The target was the C-terminal domain-containing protein of the bacterial capsular polysaccharide assembling CapF type, with this sequence: MNIESLISRPAVHADERGKVYEIMHGISSASGGQIFITTAYPGRSKGHHFHRRKTEWFCVVSGRGEMKLREIETGDTATIPMTFDDPIIIKIAPGLAHALINTGTETLTAVVISSEIFNPDDADTYLETVD

The starting design was a 69-residue minibinder: MPDEYPDDPTLEELKAVYKAYGPPPGFTREQRKALLRAARRRAKTGDPEAIQFYAGLAEFYGLDEEDIR

Backbone model:
Amino acid sequence: MNIESLISRPAVHADERGKVYEIMHGISSASGGQIFITTAYPGRSKGHHFHRRKTEWFCVVSGRGEMKLREIETGDTATIPMTFDDPIIIKIAPGLAHALINTGTETLTAVVISSEIFNPDDADTYLETVD
Amino acid sequence: MPDEYPDDPTLEELKAVYKAYGPPPGFTREQRKALLRAARRRAKTGDPEAIQFYAGLAEFYGLDEEDIR
């Protein structure tokens, strides 16, 4: 697993009112793609699954946490810190099991971008606990 | 009132409900919880397709087990 290839670091534009940065520049998909928000209370996690077709991009936009990863084919694991104060985008390719853990004391909020909209006939989501 | 599914719909019925009403503007928060509870009941039978449906839907609704008790 090449961790550096998973990470994008956006330019952050800040002033006394707050910050602006892009999570995704250019969205193109035959299905139109999907963007959603996920949250976790302190000590809780979201994810614990992998996809076989979808790609997803995660960016923590409030709070702090860790993305825990396991590559299904190799068993390789990684843990990547994700915080609002030093924002990164992590690309979750197919076959990469993932869980986002809230390691802070406040609600963690992440933006998730998926290459596909939810398909009820083929959700492409396989449960996989990531430790 | 799609805030509950007391009749325990089949997986195919749950898929049909999502196809008809789930895409944006979509369900209210209570309607999303109800659909997830029904999907979870199907997933608990061990049916792999029901497990995938539940897991995928829960992910993008952003709701966990505690939210849908």

The site combined strands and loops of the target. The strands presented Q34, F36, T38, R44, K46, H49 and E56, while the loops supplied H51 and the stretch from F118 to L127, where nonpolar residues flanked the acidic D121, D122 and D124. The binder faced this surface with helix 1, helix 3 and the loop after helix 3. Each step mutated the incumbent, the best design up to that point, and was compared with it. All structures and outcomes here came from computational prediction, not from experiment.

The first step paired K15L with Q52E and scored below the starting design, which remained the incumbent. In helix 1, K15 had rested on the target's P120 and formed a salt bridge with D121. In helix 3, Q52 had hydrogen-bonded to the target's D124 backbone and lain against Y126. The mutant could not be placed reliably. A positive charge had been removed and a negative one added beside an acidic loop, but either mutation could have been responsible.

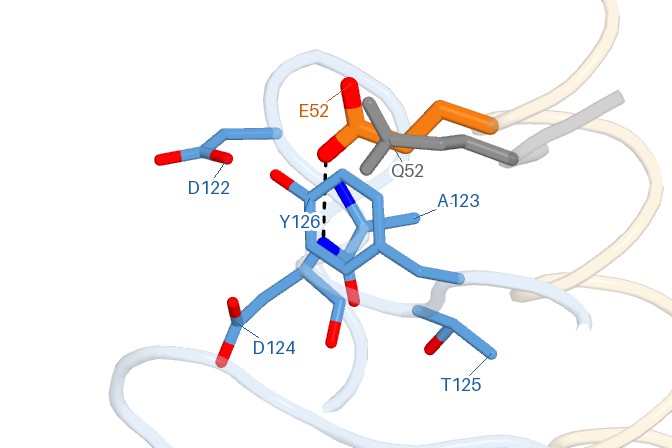
Q52E beside target residues D122 to Y126, with the old side chain in gray, the new one in orange and the target's residues in blue. The close-ups each come from a single predicted structure, whose polar contacts are dashed; the description keeps to bonds found in a majority of the models.

D3E left predicted binding essentially unchanged and was not kept. This position lay in a loop near the binder's N-terminus, and neither acid made lasting contact with the target, so the extra methylene had nothing to act on.

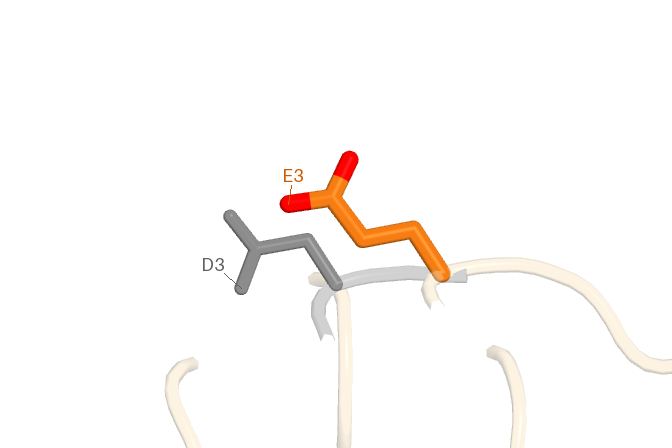
D3E, with no target residue near enough to be drawn.

Q52F was predicted to weaken binding and was discarded. Phenylalanine could not reproduce the glutamine's hydrogen bond to the target's D124 backbone, and no dependable binding arrangement emerged. Although the target's Y126 offered an aromatic neighbor, a rigid ring may have been too bulky so close to the loop's main chain.

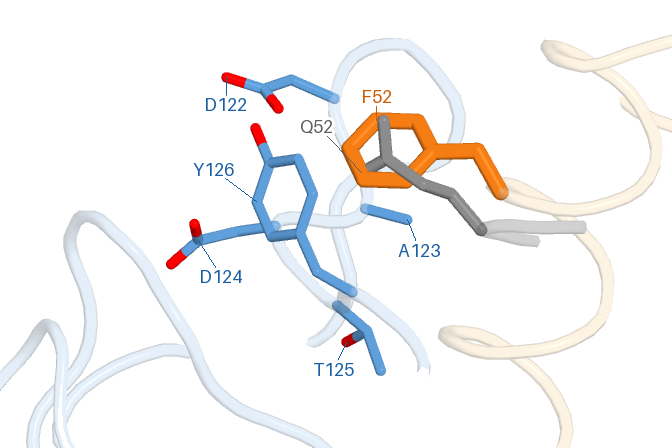
Q52F beside target residues D122 to Y126.

D64E scored level with the incumbent and was set aside. In the loop after helix 3, the longer acid preserved the salt bridge to the target's R44 and also leaned on K46. However, the binder's G62 lost its backbone hydrogen bond to that same lysine, so gain and loss may have cancelled.

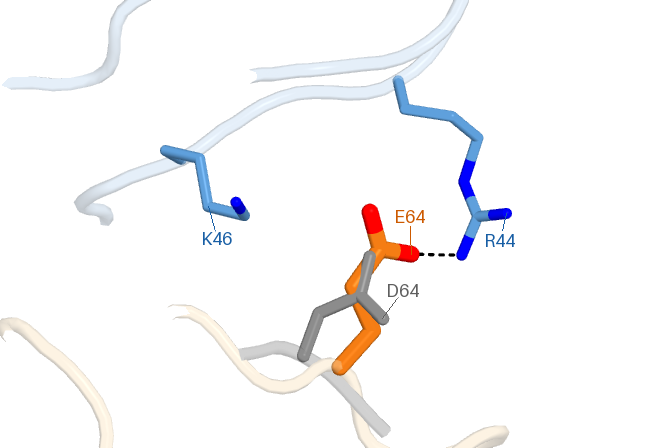
D64E with the target's R44 and K46.

G62Q came out ahead in the prediction and became the incumbent. Glycine had offered only its backbone, to the target's K46, whereas glutamine reached the strand surface, lying against F36 and hydrogen-bonding to T38. Its methylenes and amide tip plausibly suited an aromatic ring next to a hydroxyl. The gain came even though the binder's K15 and D64 lost their salt bridges to the target's D121 and R44. The binder's E12 also moved away from the like charge of D121.

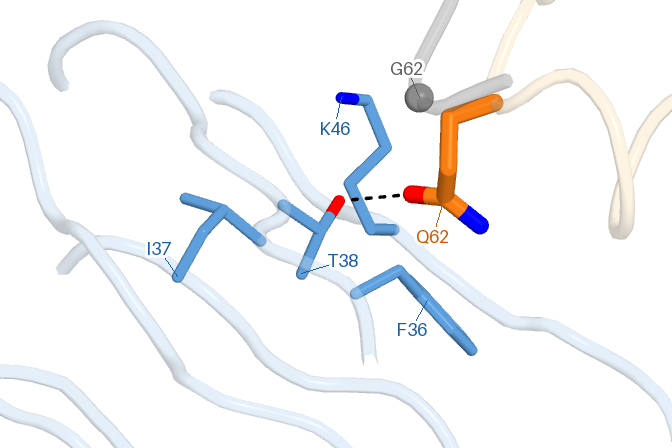
G62Q with the target's F36, I37, T38 and K46.

With F53H and Q62N together, predicted affinity was far lower, and both were dropped. F53, in helix 3, had packed against the target's F118 and P120, and histidine put a polar ring on that nonpolar patch. Asparagine shortened the side chain that had reached the target's F36 and T38. The complex was too uncertain to show which change mattered more.

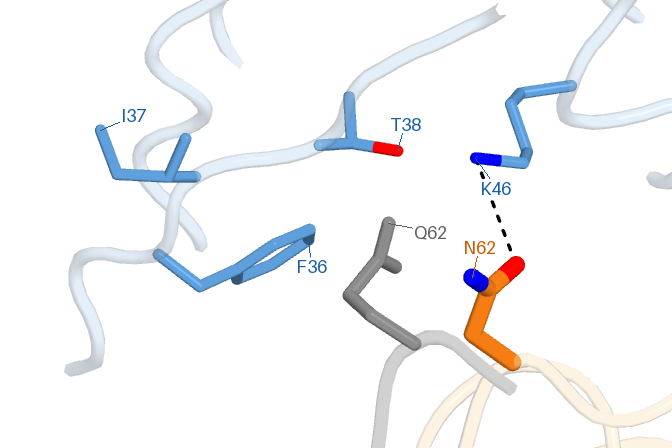
Q62N with the target's F36, I37, T38 and K46.

A55K scored below the incumbent and was rejected. The alanine's methyl group, on helix 3, had fitted against the target's T125 and L127, and the lysine variant had no well-defined placement. A long, charged side chain probably suited this close, largely nonpolar contact poorly.

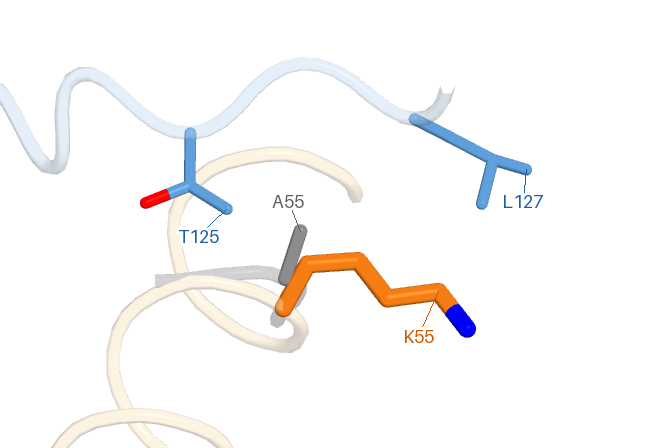
A55K with the target's T125 and L127.

Predicted binding was weaker with E66Y, so the glutamate stayed. From the binder's C-terminal loop it had formed a salt bridge with the target's R44, while tyrosine found no stable partner. The charge pair may have mattered especially because the binder's D64 no longer engaged that arginine in this incumbent.

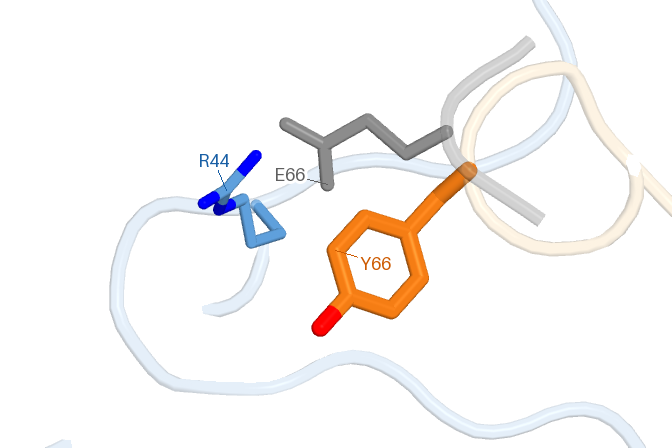
E66Y with the target's R44.

The combination of Y21F and Q52E made no appreciable difference to the prediction and was not adopted. Position 21, in helix 1, made no persistent target contact with either ring. Q52 had touched the target's A123 and hydrogen-bonded to the D124 backbone. Glutamate retained these contacts and added the A123 backbone and Y126, but brought its charge near D122, perhaps offsetting the benefit. Its apparent tolerance here cast suspicion on K15L in the first step, although the background differed.

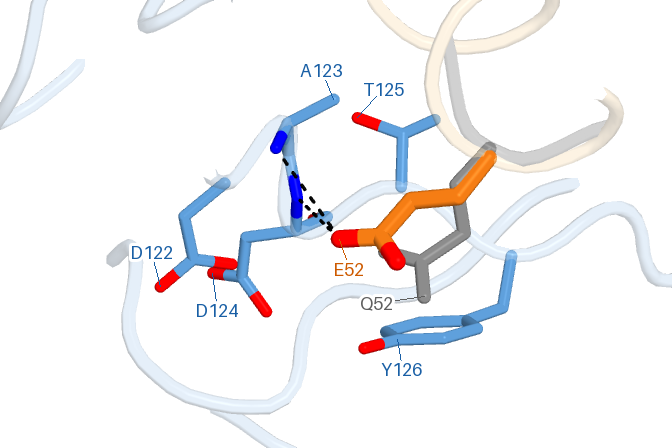
Q52E beside target residues D122 to Y126.

Q52A also scored about even with the incumbent, which was retained. Alanine gave up the hydrogen bond to the target's D124 backbone and only grazed A123 and T125. That bond therefore seemed dispensable, and the earlier loss with phenylalanine was more readily attributed to bulk.

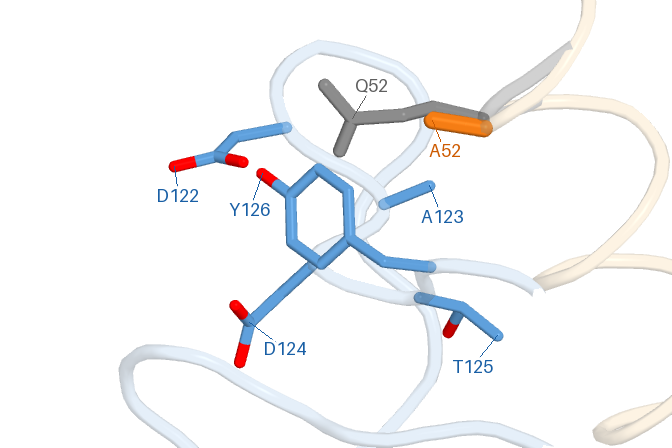
Q52A beside target residues D122 to Y126.

F53L was predicted to weaken binding sharply and was not carried forward. With leucine replacing the ring that had covered the target's F118 and P120, no reliable complex was obtained. Since leucine is also hydrophobic, the position appeared to need the broad, flat face of phenylalanine, which packs well against both aromatic and proline rings.

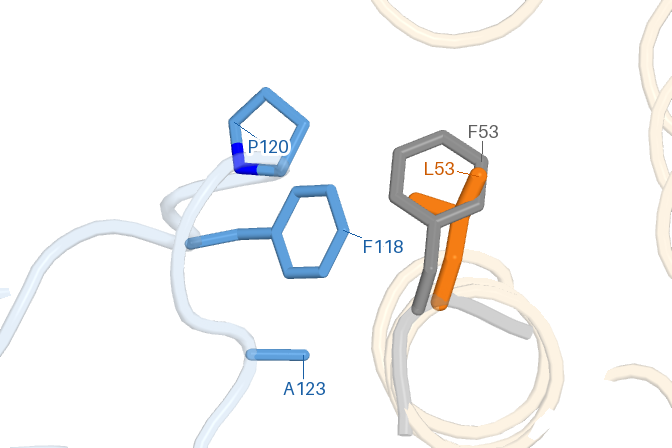
F53L with the target's F118, P120 and A123.

L57V likewise came out far behind in the prediction and was discarded. L57, one helical turn from F53, had packed against the target's F118, and the valine variant could not be positioned with confidence. Valine is shorter and branches at its β-carbon, so it may have fallen short of the ring, made helix 3 less stable, or both.

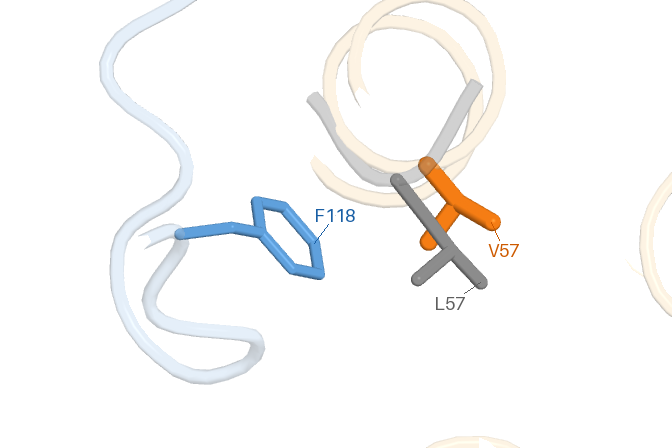
L57V with the target's F118.

K19R combined with A55E gave lower predicted affinity, leaving the incumbent in place. In helix 1, arginine kept the salt bridge to the target's D121 but lost the lysine's packing on P120. Glutamate at position 55 still touched the target's T125 and L127, now placing a charge by the leucine. Either mutation could have been costly, though the result was consistent with A55K in suggesting a preference for a small, neutral residue.

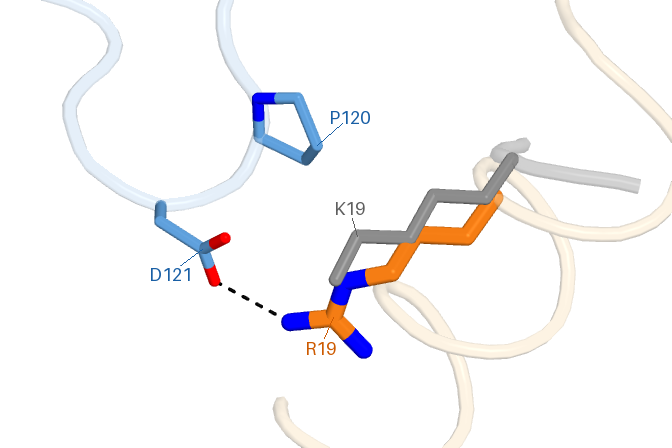
K19R with the target's P120 and D121.

K15I with L57V scored far below the incumbent, and neither was kept. β-Branched residues replaced the binder's contacts with the target's P120 and F118, respectively, and the binding arrangement became uncertain. L57V alone had already caused a large loss, so little could be learned about isoleucine at position 15.

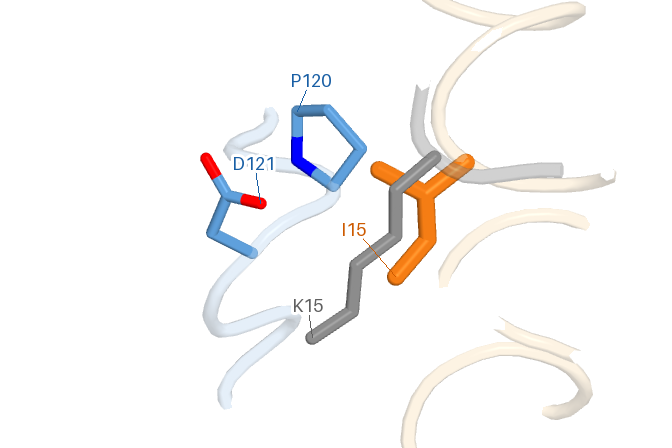
K15I with the target's P120 and D121.

With K15R, predicted affinity was about the same, and lysine was retained. The incumbent's K15 had only packed on the target's P120. Arginine did so too, hydrogen-bonded to that proline's backbone and restored the salt bridge with D121. These additions brought no evident gain, possibly because exposed polar contacts compete with water.

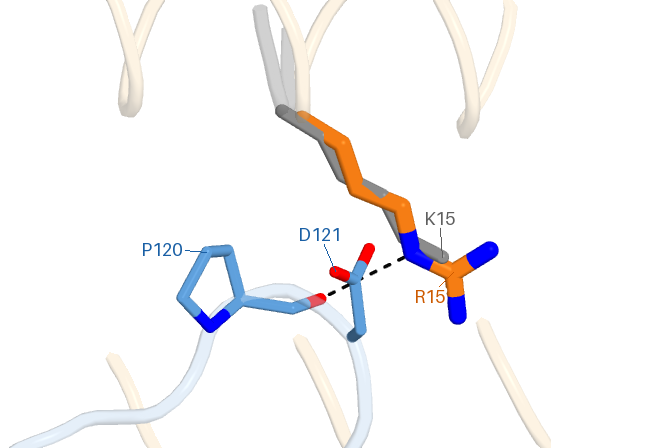
K15R with the target's P120 and D121.

Predicted binding was much weaker for F53M together with L57I, and the pair was rejected. Both original side chains had packed against the target's F118, and F53 against P120 as well. The mutant yielded no trustworthy placement. The effects could not be separated, but the replacement of a ring and the introduction of a β-branch echoed F53L and L57V, again suggesting that shape mattered beyond hydrophobicity.

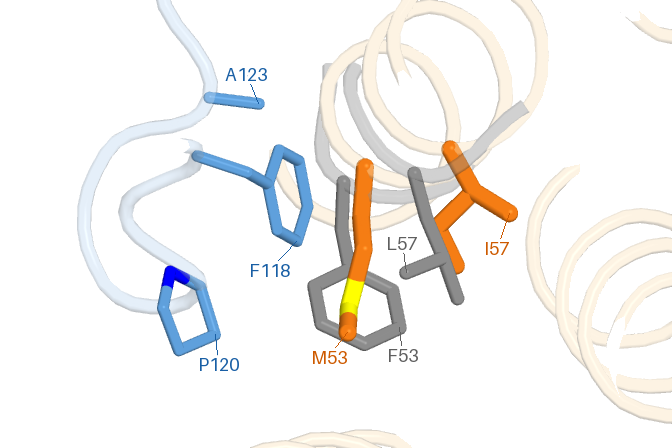
F53M and L57I with the target's F118, P120 and A123.

K15F with E66D fell far behind in the prediction and was abandoned. An uncharged ring replaced the lysine on the target's P120, beside the acidic loop, while a shorter acid replaced the glutamate paired with the target's R44. Poor fit at the first position or insufficient reach at the second could have contributed, but the complex was too poorly defined to decide.

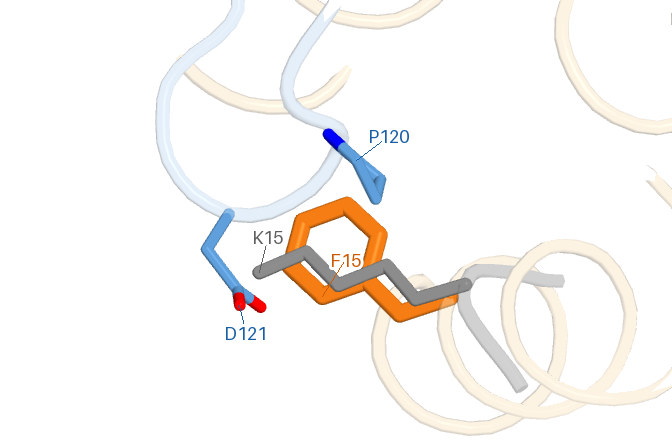
K15F with the target's P120 and D121.

F60Q was predicted to strengthen binding greatly and became the new incumbent. In helix 3, F60 had packed against the target's Q34 and F118, with a backbone hydrogen bond to Q34. Glutamine kept only the F118 contact. Elsewhere, the binder's Q62 gained packing on the target's T38 and K15 recovered its salt bridge to D121, although E12 again approached that aspartate. The local contacts did not explain so large a gain. A slimmer, polar side chain may have let the binder seat better.

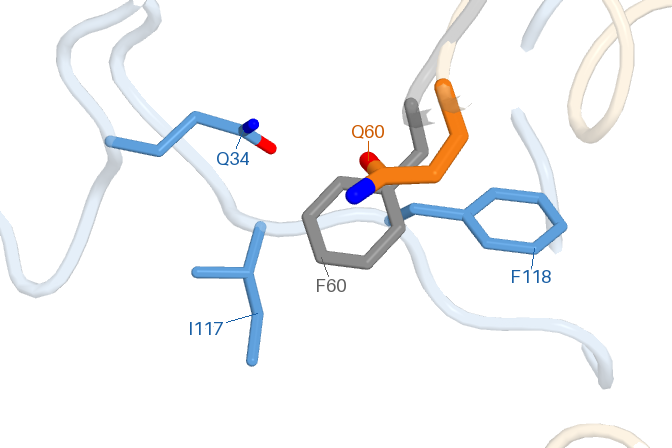
F60Q with the target's Q34, I117 and F118.

Q52E together with E59D scored above this incumbent, and both mutations were kept. Q52 had by then packed on the target's A123 and hydrogen-bonded to its backbone and to Y126. Glutamate retained the A123 contacts, added a bond to the D124 backbone and packed on Y126, despite the nearby charge of D122. Further along helix 3, E59 had hydrogen-bonded to the target's H49, H51 and T125. Aspartate lost those bonds, still touched H49 and remained near the target's acidic E56. The contacts gave no clear account of the improvement, and neither mutation could be credited alone.

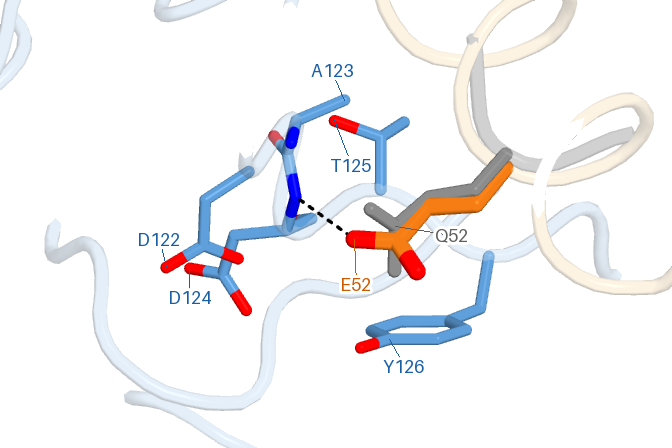
Q52E beside target residues D122 to Y126.

The best design thus carried Q52E, E59D, F60Q and G62Q, and its predicted binding was far stronger than that of the start. In its confidently modelled interface, the binder's Q60 hydrogen-bonded to the target's Q34, Y54 packed on the target's L127, and both D64 and E66 formed salt bridges with the target's R44. Its sequence was: MPDEYPDDPTLEELKAVYKAYGPPPGFTREQRKALLRAARRRAKTGDPEAIEFYAGLADQYQLDEEDIR

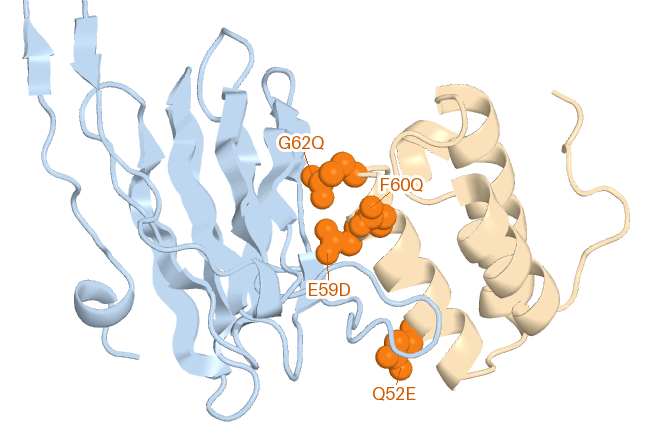
The whole final complex, with the target in pale blue, the binder in pale orange and the side chains that differ from the start as orange spheres.

Overall, the predictions favored a closely fitted nonpolar center on the target's F118 and P120, supplied by the binder's F53 and L57 alongside Y18, which was never varied. Every variant that altered F53 or L57 scored far lower, even with hydrophobic replacements. Against the target's T125 and L127, alanine was preferred at position 55 to a long, charged side chain. Position 52 accepted glutamine, alanine or glutamate beside the loop backbone, but the bulk of phenylalanine was disfavored.

Around that center, the predictions favored polar residues: glutamine at 60, between the target's Q34 and F118, and glutamine at 62, reaching F36 and T38. Aspartate at 59, by the target's H49, was supported only in combination with E52. Opposite charges suited the edges, with lysine or arginine at 15 and lysine at 19 near the target's D121, and an acid at 64 and glutamate at 66 facing R44. Exchanging these charges for nonpolar or aromatic residues was best avoided, although only E66Y showed that cost in isolation.